An arginine on a surface loop, flanked by an aspartate, an asparagine and a glycine, is the most distinctive residue of this site. It belongs to a glycosyltransferase 2-like domain-containing protein from Bifidobacterium breve, of which the sequence here may be one domain. The binder is an antibody Fv, with its heavy chain (HC) and light chain (LC) each numbered sequentially. Every structure and every shift in binding described here is computed, not measured.

Target: MNVTQRQDWDTSILESISNNSTIDVSVIVPCYKVEQFVRDCIKSITEQRTSANFEILAIDDGSPDKTGIILDELAKTDSRIRVIHQDNRGLSGTRNTGIGLARGETLMFVDSDDI

Starting design: VH: EVKLHQSGAELVNPGASVKISCKAPGYKIDISYFEWVKQRPGHGLEWIGEIQTFRGITNYNEKFKDKATFTADTSSNTAYMQLSSLTSDDSAVYYCAKAQAKYWGQGTTVTVSS VL: DIELTQSPSSMYASLGERVTITCKASQDVDDELNWFQQKPGKSPKTLIYHADELADGVPSRFSGSGSGQDYSLIISSLEFEDMGIYYCLQAEDLPYTFGGGTKLELK

Modelled complex:
Amino acid sequence: MNVTQRQDWDTSILESISNNSTIDVSVIVPCYKVEQFVRDCIKSITEQRTSANFEILAIDDGSPDKTGIILDELAKTDSRIRVIHQDNRGLSGTRNTGIGLARGETLMFVDSDDI
Amino acid sequence: EVKLHQSGAELVNPGASVKISCKAPGYKIDISYFEWVKQRPGHGLEWIGEIQTFRGITNYNEKFKDKATFTADTSSNTAYMQLSSLTSDDSAVYYCAKAQAKYWGQGTTVTVSS
Amino acid sequence: DIELTQSPSSMYASLGERVTITCKASQDVDDELNWFQQKPGKSPKTLIYHADELADGVPSRFSGSGSGQDYSLIISSLEFEDMGIYYCLQAEDLPYTFGGGTKLELK
């Protein structure tokens, strides 16, 4: 049997790896004092049925409660979750942080207290 | 509670420059902002601007963009404000602040001699 | 720039009195409104952030209310240590701006 078919498989792997570095959608989730809701909010996003490569950009806006801790825990179990901790900037400032850090070609905003 | 420590009082000549430092505690976050505020008797509080330490992004109040220059050293969690071409109108107490002015430094008095 | 108008500019009040200080913004600031107390020779101290959130260590006699363009700082029962100058700050839009201050003096 020829080596050609093995090389085609290797090329396919390299193309897959390259494509996995491309983010289609950044889901920006501003978070402030939402320790009671944030786990369910993030879960609703991670459970989306989609073929799109997406990141969850969860921004902890200087929360005084356990919001930031919960986000860090979730990020350990799902590599699509990217957590940013910042000084408090309010909703508008937190969305601007998300826009500036997003890697996706398309942006989507999700309120952390919506289920 | 965040405690900010500023450099000491300055007595300077007209036309000179001065550089004020503001050091935050060792606790670190991913994106930090240092803000600067001017207070003169009879003029209240004026927000000068801010520096974001992550990318060095600066936002100046237009009134101060030719007066103040911000820098930061992220490794020491220290922000700096340089005031240039000093005049008597620059004599004031200058505060650093963080988190949309929720935390304040002790203030640095700058006196421009006449 | 967003202008903040504080009222009154100064006032006298008695111990135990309820005190209300107002801050009117020239446009909607979406609850991005903080309140500060400054005593002579001291830096400002934050009392309220996000319009109604009491800062850690601030006595419960202080409260904030309002929305949109109209905000209030309330001291439910004035104490001697509450003398000083009070400022509001909007942090919705750059540049951030302060109110002109309200001087609170004992009657």

Binder residues always carry HC or LC; all others are the target's. At the start, HC CDR-H1 lies along the I84–Q86 strand, HC K98 pairs with D87, HC E50 pairs with R89, and LC CDR-L2 meets Y32 and K33.

The first candidate is HC Y27H/I29V. HC Y27 has no steady contact, while HC I29 rests against H85, Q86 and D87. Predicted binding is stronger, and this becomes the parent sequence. The histidine hydrogen-bonds to D87, and the shorter valine keeps H85 and Q86. The new bond may explain the gain, though neither change is tested alone.

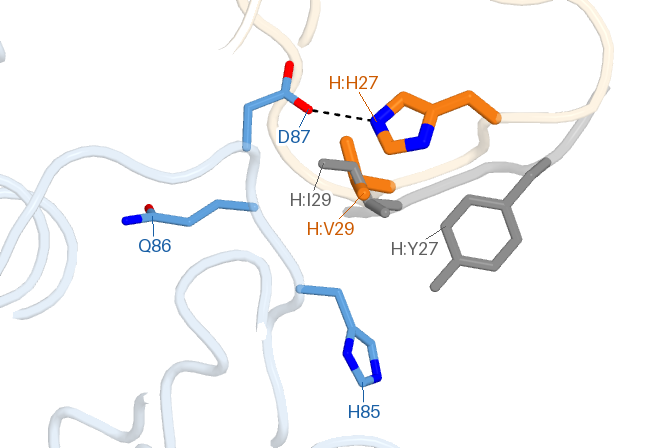
HC Y27H/I29V beside H85, Q86 and D87, with old side chains gray (overlaid on the new pose), new ones orange and target residues blue. Dashes in these pictures mark polar contacts in a single prediction; some don't hold up in repeat predictions, and the text doesn't count them.

In HC K102Q/LC D30G, the lysine being replaced hydrogen-bonds to N88 and the aspartate has no lasting contact. The pair is expected to help and is carried forward. Glutamine keeps the N88 bond and glycine engages nothing, so the contacts do not explain the improvement.

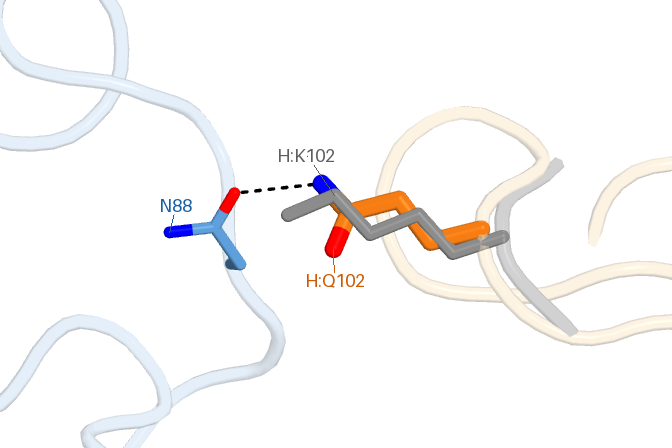
HC K102Q next to N88.

HC K98Y/LC H50V replaces the lysine salt-bridged to D87 and a histidine that leans on Y32 and bonds to N88. This is predicted to be severely damaging, and no reliable pose emerges. Tyrosine cannot offer the charge, nor valine the side-chain hydrogen bond, so either loss could be responsible.

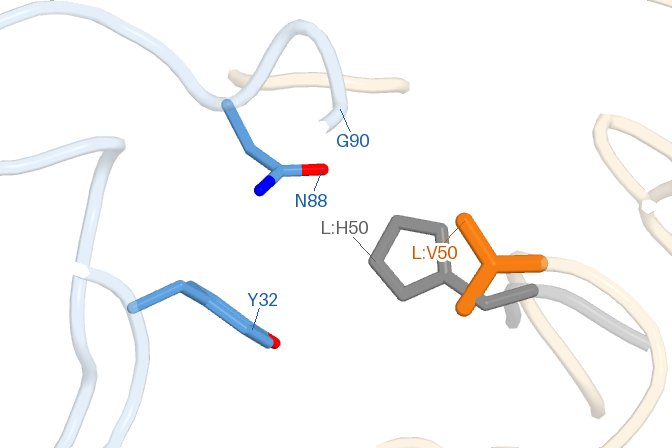
LC H50V overlaid on the earlier pose, with Y32, N88 and G90.

HC D30S/I31L alters two residues that pair backbone to backbone with H85 and lie against I84. Predicted binding is far weaker. Both keep their contacts, but the bonds from HC S32 to D87 and LC Y96 to R89 disappear. Perhaps the loop sits slightly differently.

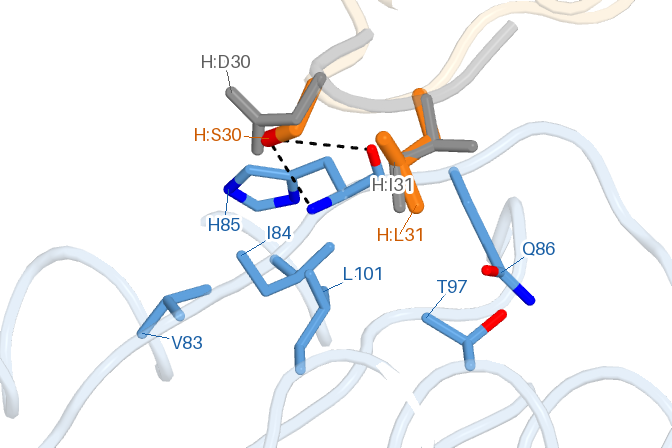
HC D30S/I31L with V83 through Q86, T97 and L101.

Next comes HC D30I/Y33F/LC E92Q. HC D30 bonds to H85, HC Y33 meets D87 and R89, and LC E92 has no regular partner. The combination is expected to hurt badly, and the complex cannot be modelled with confidence. Isoleucine's lack of a polar side chain beside H85 is one possible cause.

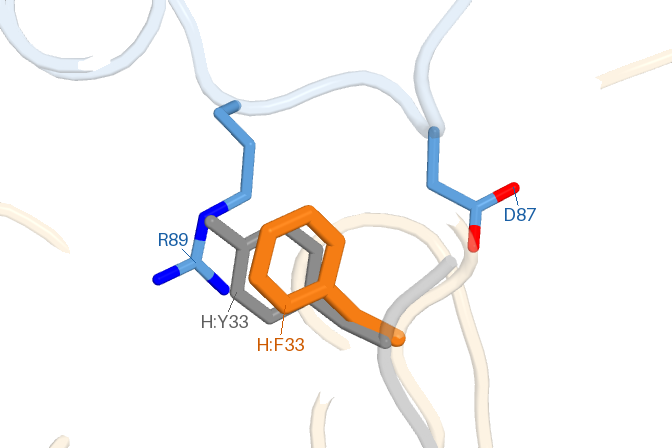
HC Y33F overlaid on the earlier pose, with D87 and R89.

In HC I57E/Q100R/LC L94Y, only the original glutamine engages the target, lying against R89 and bonding to its backbone. The candidate is predicted to be advantageous and becomes the parent sequence. HC R100 keeps those contacts and adds a bond to N88, LC Y94 bonds to R89, and HC E57 stays clear. HC Y33, K98 and A99 close around D87, while HC S32 and Q102 lose their bonds. The added contacts plausibly outweigh both these losses and the positive charge now near R89.

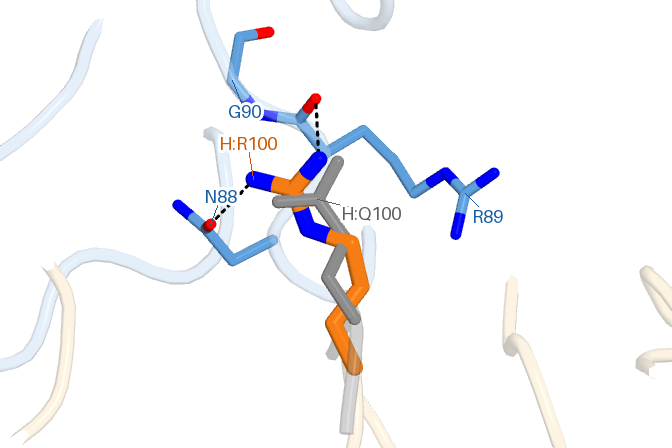
HC Q100R with N88, R89 and G90.

HC V29I/D30G/R55K involves two residues along the strand and an arginine bonded to the G100 backbone. Predicted binding is much weaker. The isoleucine and lysine hold no steady contact, and glycine only grazes H85. Isoleucine fitted here in the starting design, so glycine's flexibility may be what loosens the strand pairing.

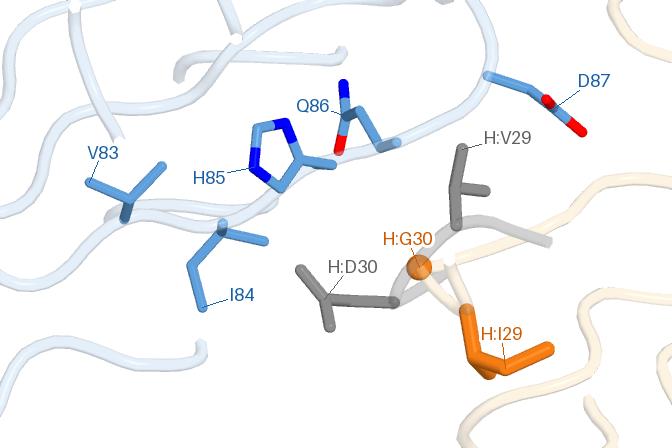
HC V29I/D30G along V83 through D87.

HC Y33R/LC E32T replaces the tyrosine against D87 and R89 and a glutamate that brushes G90. It is predicted to be highly damaging. The arginine keeps the tyrosine's contacts but brings another positive charge to R89, which gains a bond to HC Q52 while losing HC E50 and LC Y94. Repulsion probably rearranges this pocket.

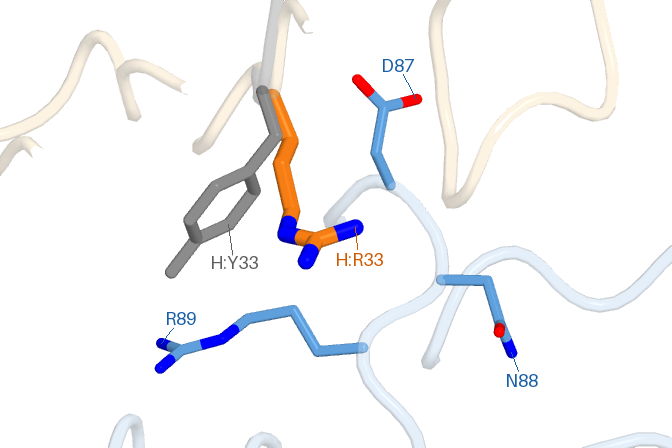
HC Y33R with D87, N88 and R89.

HC V29L/LC Y96N changes the valine on H85 and Q86 and a tyrosine now at the fringe of R89. This is expected to hurt. Leucine reaches D87 and asparagine makes no steady contact, while the HC R100 bond to N88 and some packing on D87 and Y32 vanish. Either change might shift neighbouring loops.

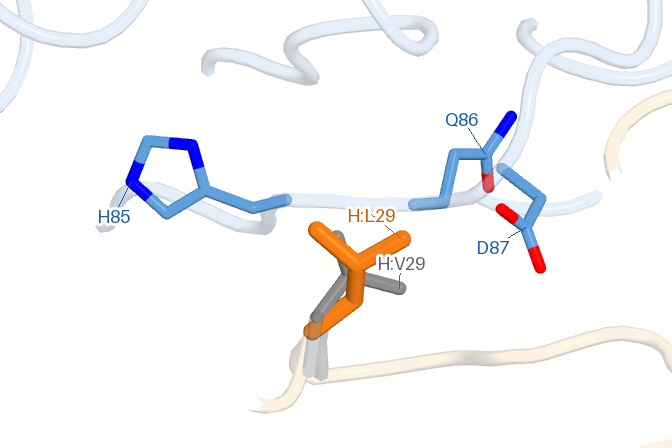
HC V29L with H85, Q86 and D87.

With HC I31Q/S32Y, the outgoing isoleucine lies on I84 and Q86 and makes backbone bonds to H85 and D87; the serine just skims D87. Predicted binding is far weaker, with no dependable pose. A polar replacement for isoleucine, or a bulky ring near D87, could disrupt the pairing.

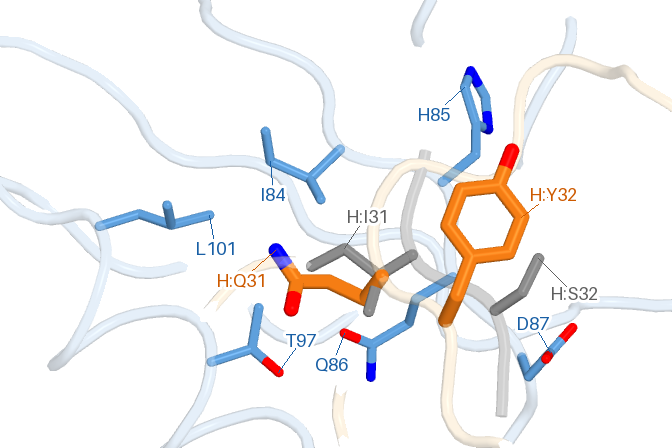
HC I31Q/S32Y with I84 through D87, T97 and L101.

HC Y33F/E50V takes the hydroxyl from the ring against D87 and R89 and replaces R89's salt-bridge partner. The pair is predicted to be damaging. Phenylalanine preserves the tyrosine's contacts, whereas valine loses R89, making the missing salt bridge the likelier cause.

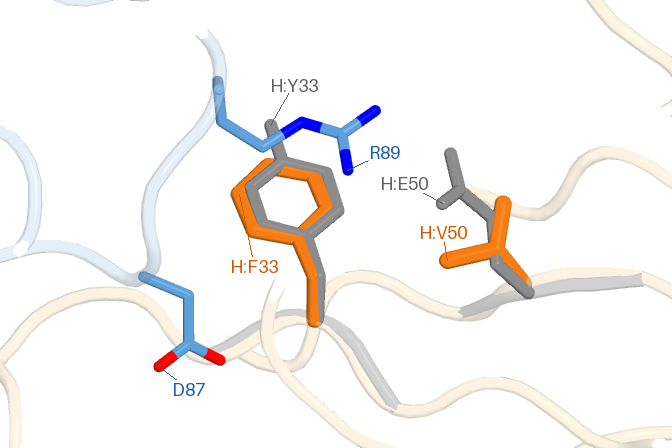
HC Y33F/E50V with D87 and R89, the old binder overlaid on the new pose.

HC V29F/LC Y49F/H50F alters the valine on the strand, a framework tyrosine glancing off Y32 and P64, and the histidine bonded to Y32 and N88. It is expected to hurt greatly. HC F29 spreads to G62 and D87, but LC F50 disengages and other packing around D87 is lost. Extra bulk apparently cannot make up for the histidine's polar bonds.

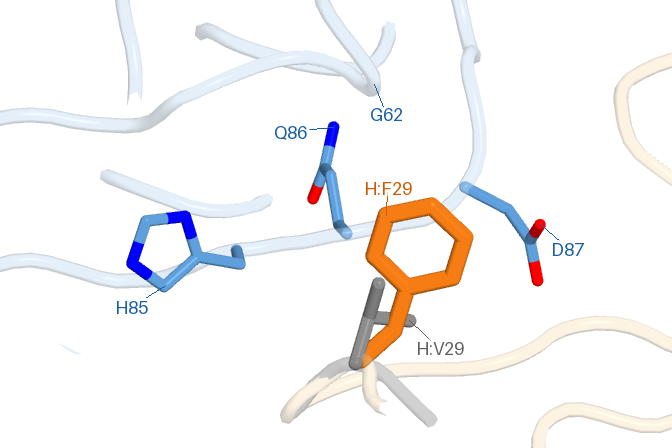
HC V29F with G62, H85, Q86 and D87.

In HC A99D/R100L/LC Y96F, the original alanine contacts D87, the arginine holds N88 and R89, and the tyrosine lightly meets R89. Predicted binding is much weaker. Aspartate puts negative charge beside D87, and leucine still touches R89 but makes no hydrogen bonds. Both are plausible costs, which new interactions, including an HC E35 salt bridge to R89, do not offset.

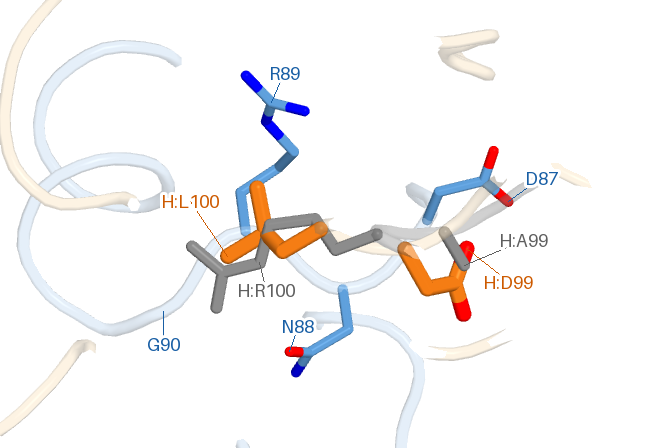
HC A99D/R100L with D87 through G90.

HC Y33T/LC E53Q replaces the ring against D87 and R89 and a glutamate that binds Y32 and salt-bridges to K33. This is expected to hurt. Threonine keeps the D87 backbone bond and bonds to R89 but loses the ring's packing; glutamine retains only a hydrogen bond to K33. Lost surface and lost charge may both matter.

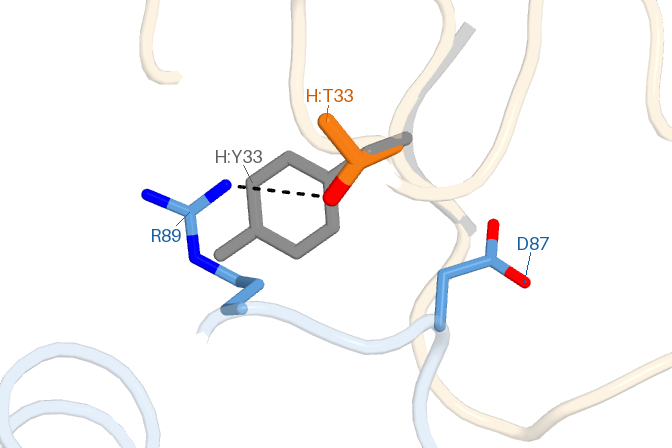
HC Y33T with D87 and R89.

HC V29F/D30T/LC E32A changes the valine and aspartate along the strand and the glutamate near G90. It is predicted to be very damaging. Phenylalanine again reaches G62, threonine keeps the H85 bonds, and alanine is out of contact. These contacts offer no clear explanation.

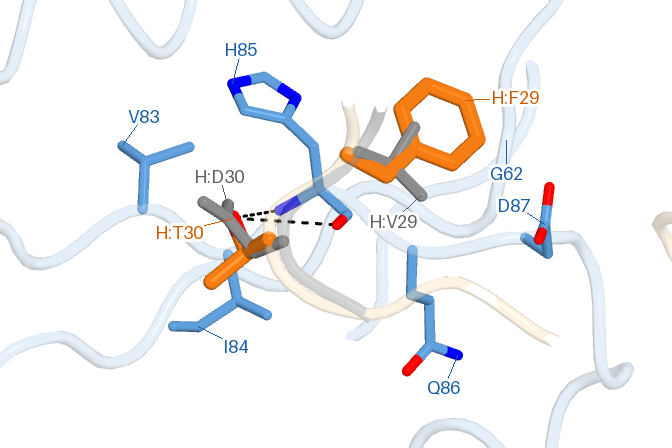
HC V29F/D30T with G62 and V83 through D87.

The best design carries HC Y27H/I29V/I57E/Q100R/K102Q and LC D30G/L94Y. Its modelled interface is confident, and its predicted binding is far stronger than the starting design's.

Final design: VH: EVKLHQSGAELVNPGASVKISCKAPGHKVDISYFEWVKQRPGHGLEWIGEIQTFRGETNYNEKFKDKATFTADTSSNTAYMQLSSLTSDDSAVYYCAKARAQYWGQGTTVTVSS VL: DIELTQSPSSMYASLGERVTITCKASQDVGDELNWFQQKPGKSPKTLIYHADELADGVPSRFSGSGSGQDYSLIISSLEFEDMGIYYCLQAEDYPYTFGGGTKLELK

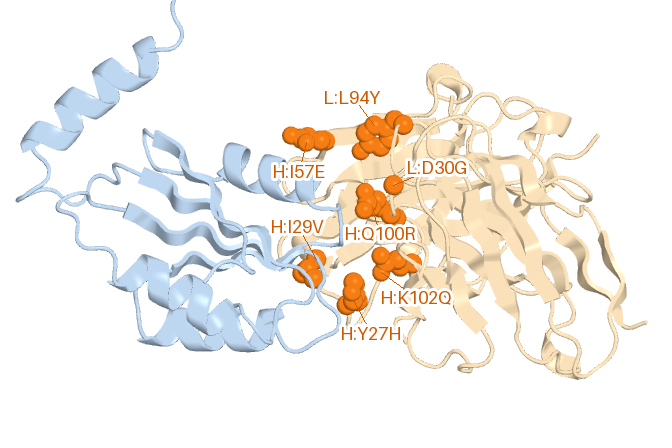
The whole final complex, target pale blue and binder pale orange, with side chains that differ from the start as orange spheres.

The predictions favor a binder that pairs its backbone with H85 and D87, using a compact valine at HC 29, aspartate at HC 30 and isoleucine at HC 31. D87 suits a positive partner, HC K98, and a small neutral neighbour, HC A99. R89 suits an acid at HC 50, tyrosines at HC 33 and LC 94, and a long hydrogen-bond donor at HC 100 that also reaches N88. LC H50 and E53 supply polar partners for Y32, N88 and K33, while HC F54 covers L101 and HC R55 bonds to G100.

The predictions disfavor replacing HC D30, enlarging HC V29, placing an acid at HC 99 or a positive charge at HC 33, and giving up the salt bridges. Because every candidate combines changes, each of these preferences remains an inference.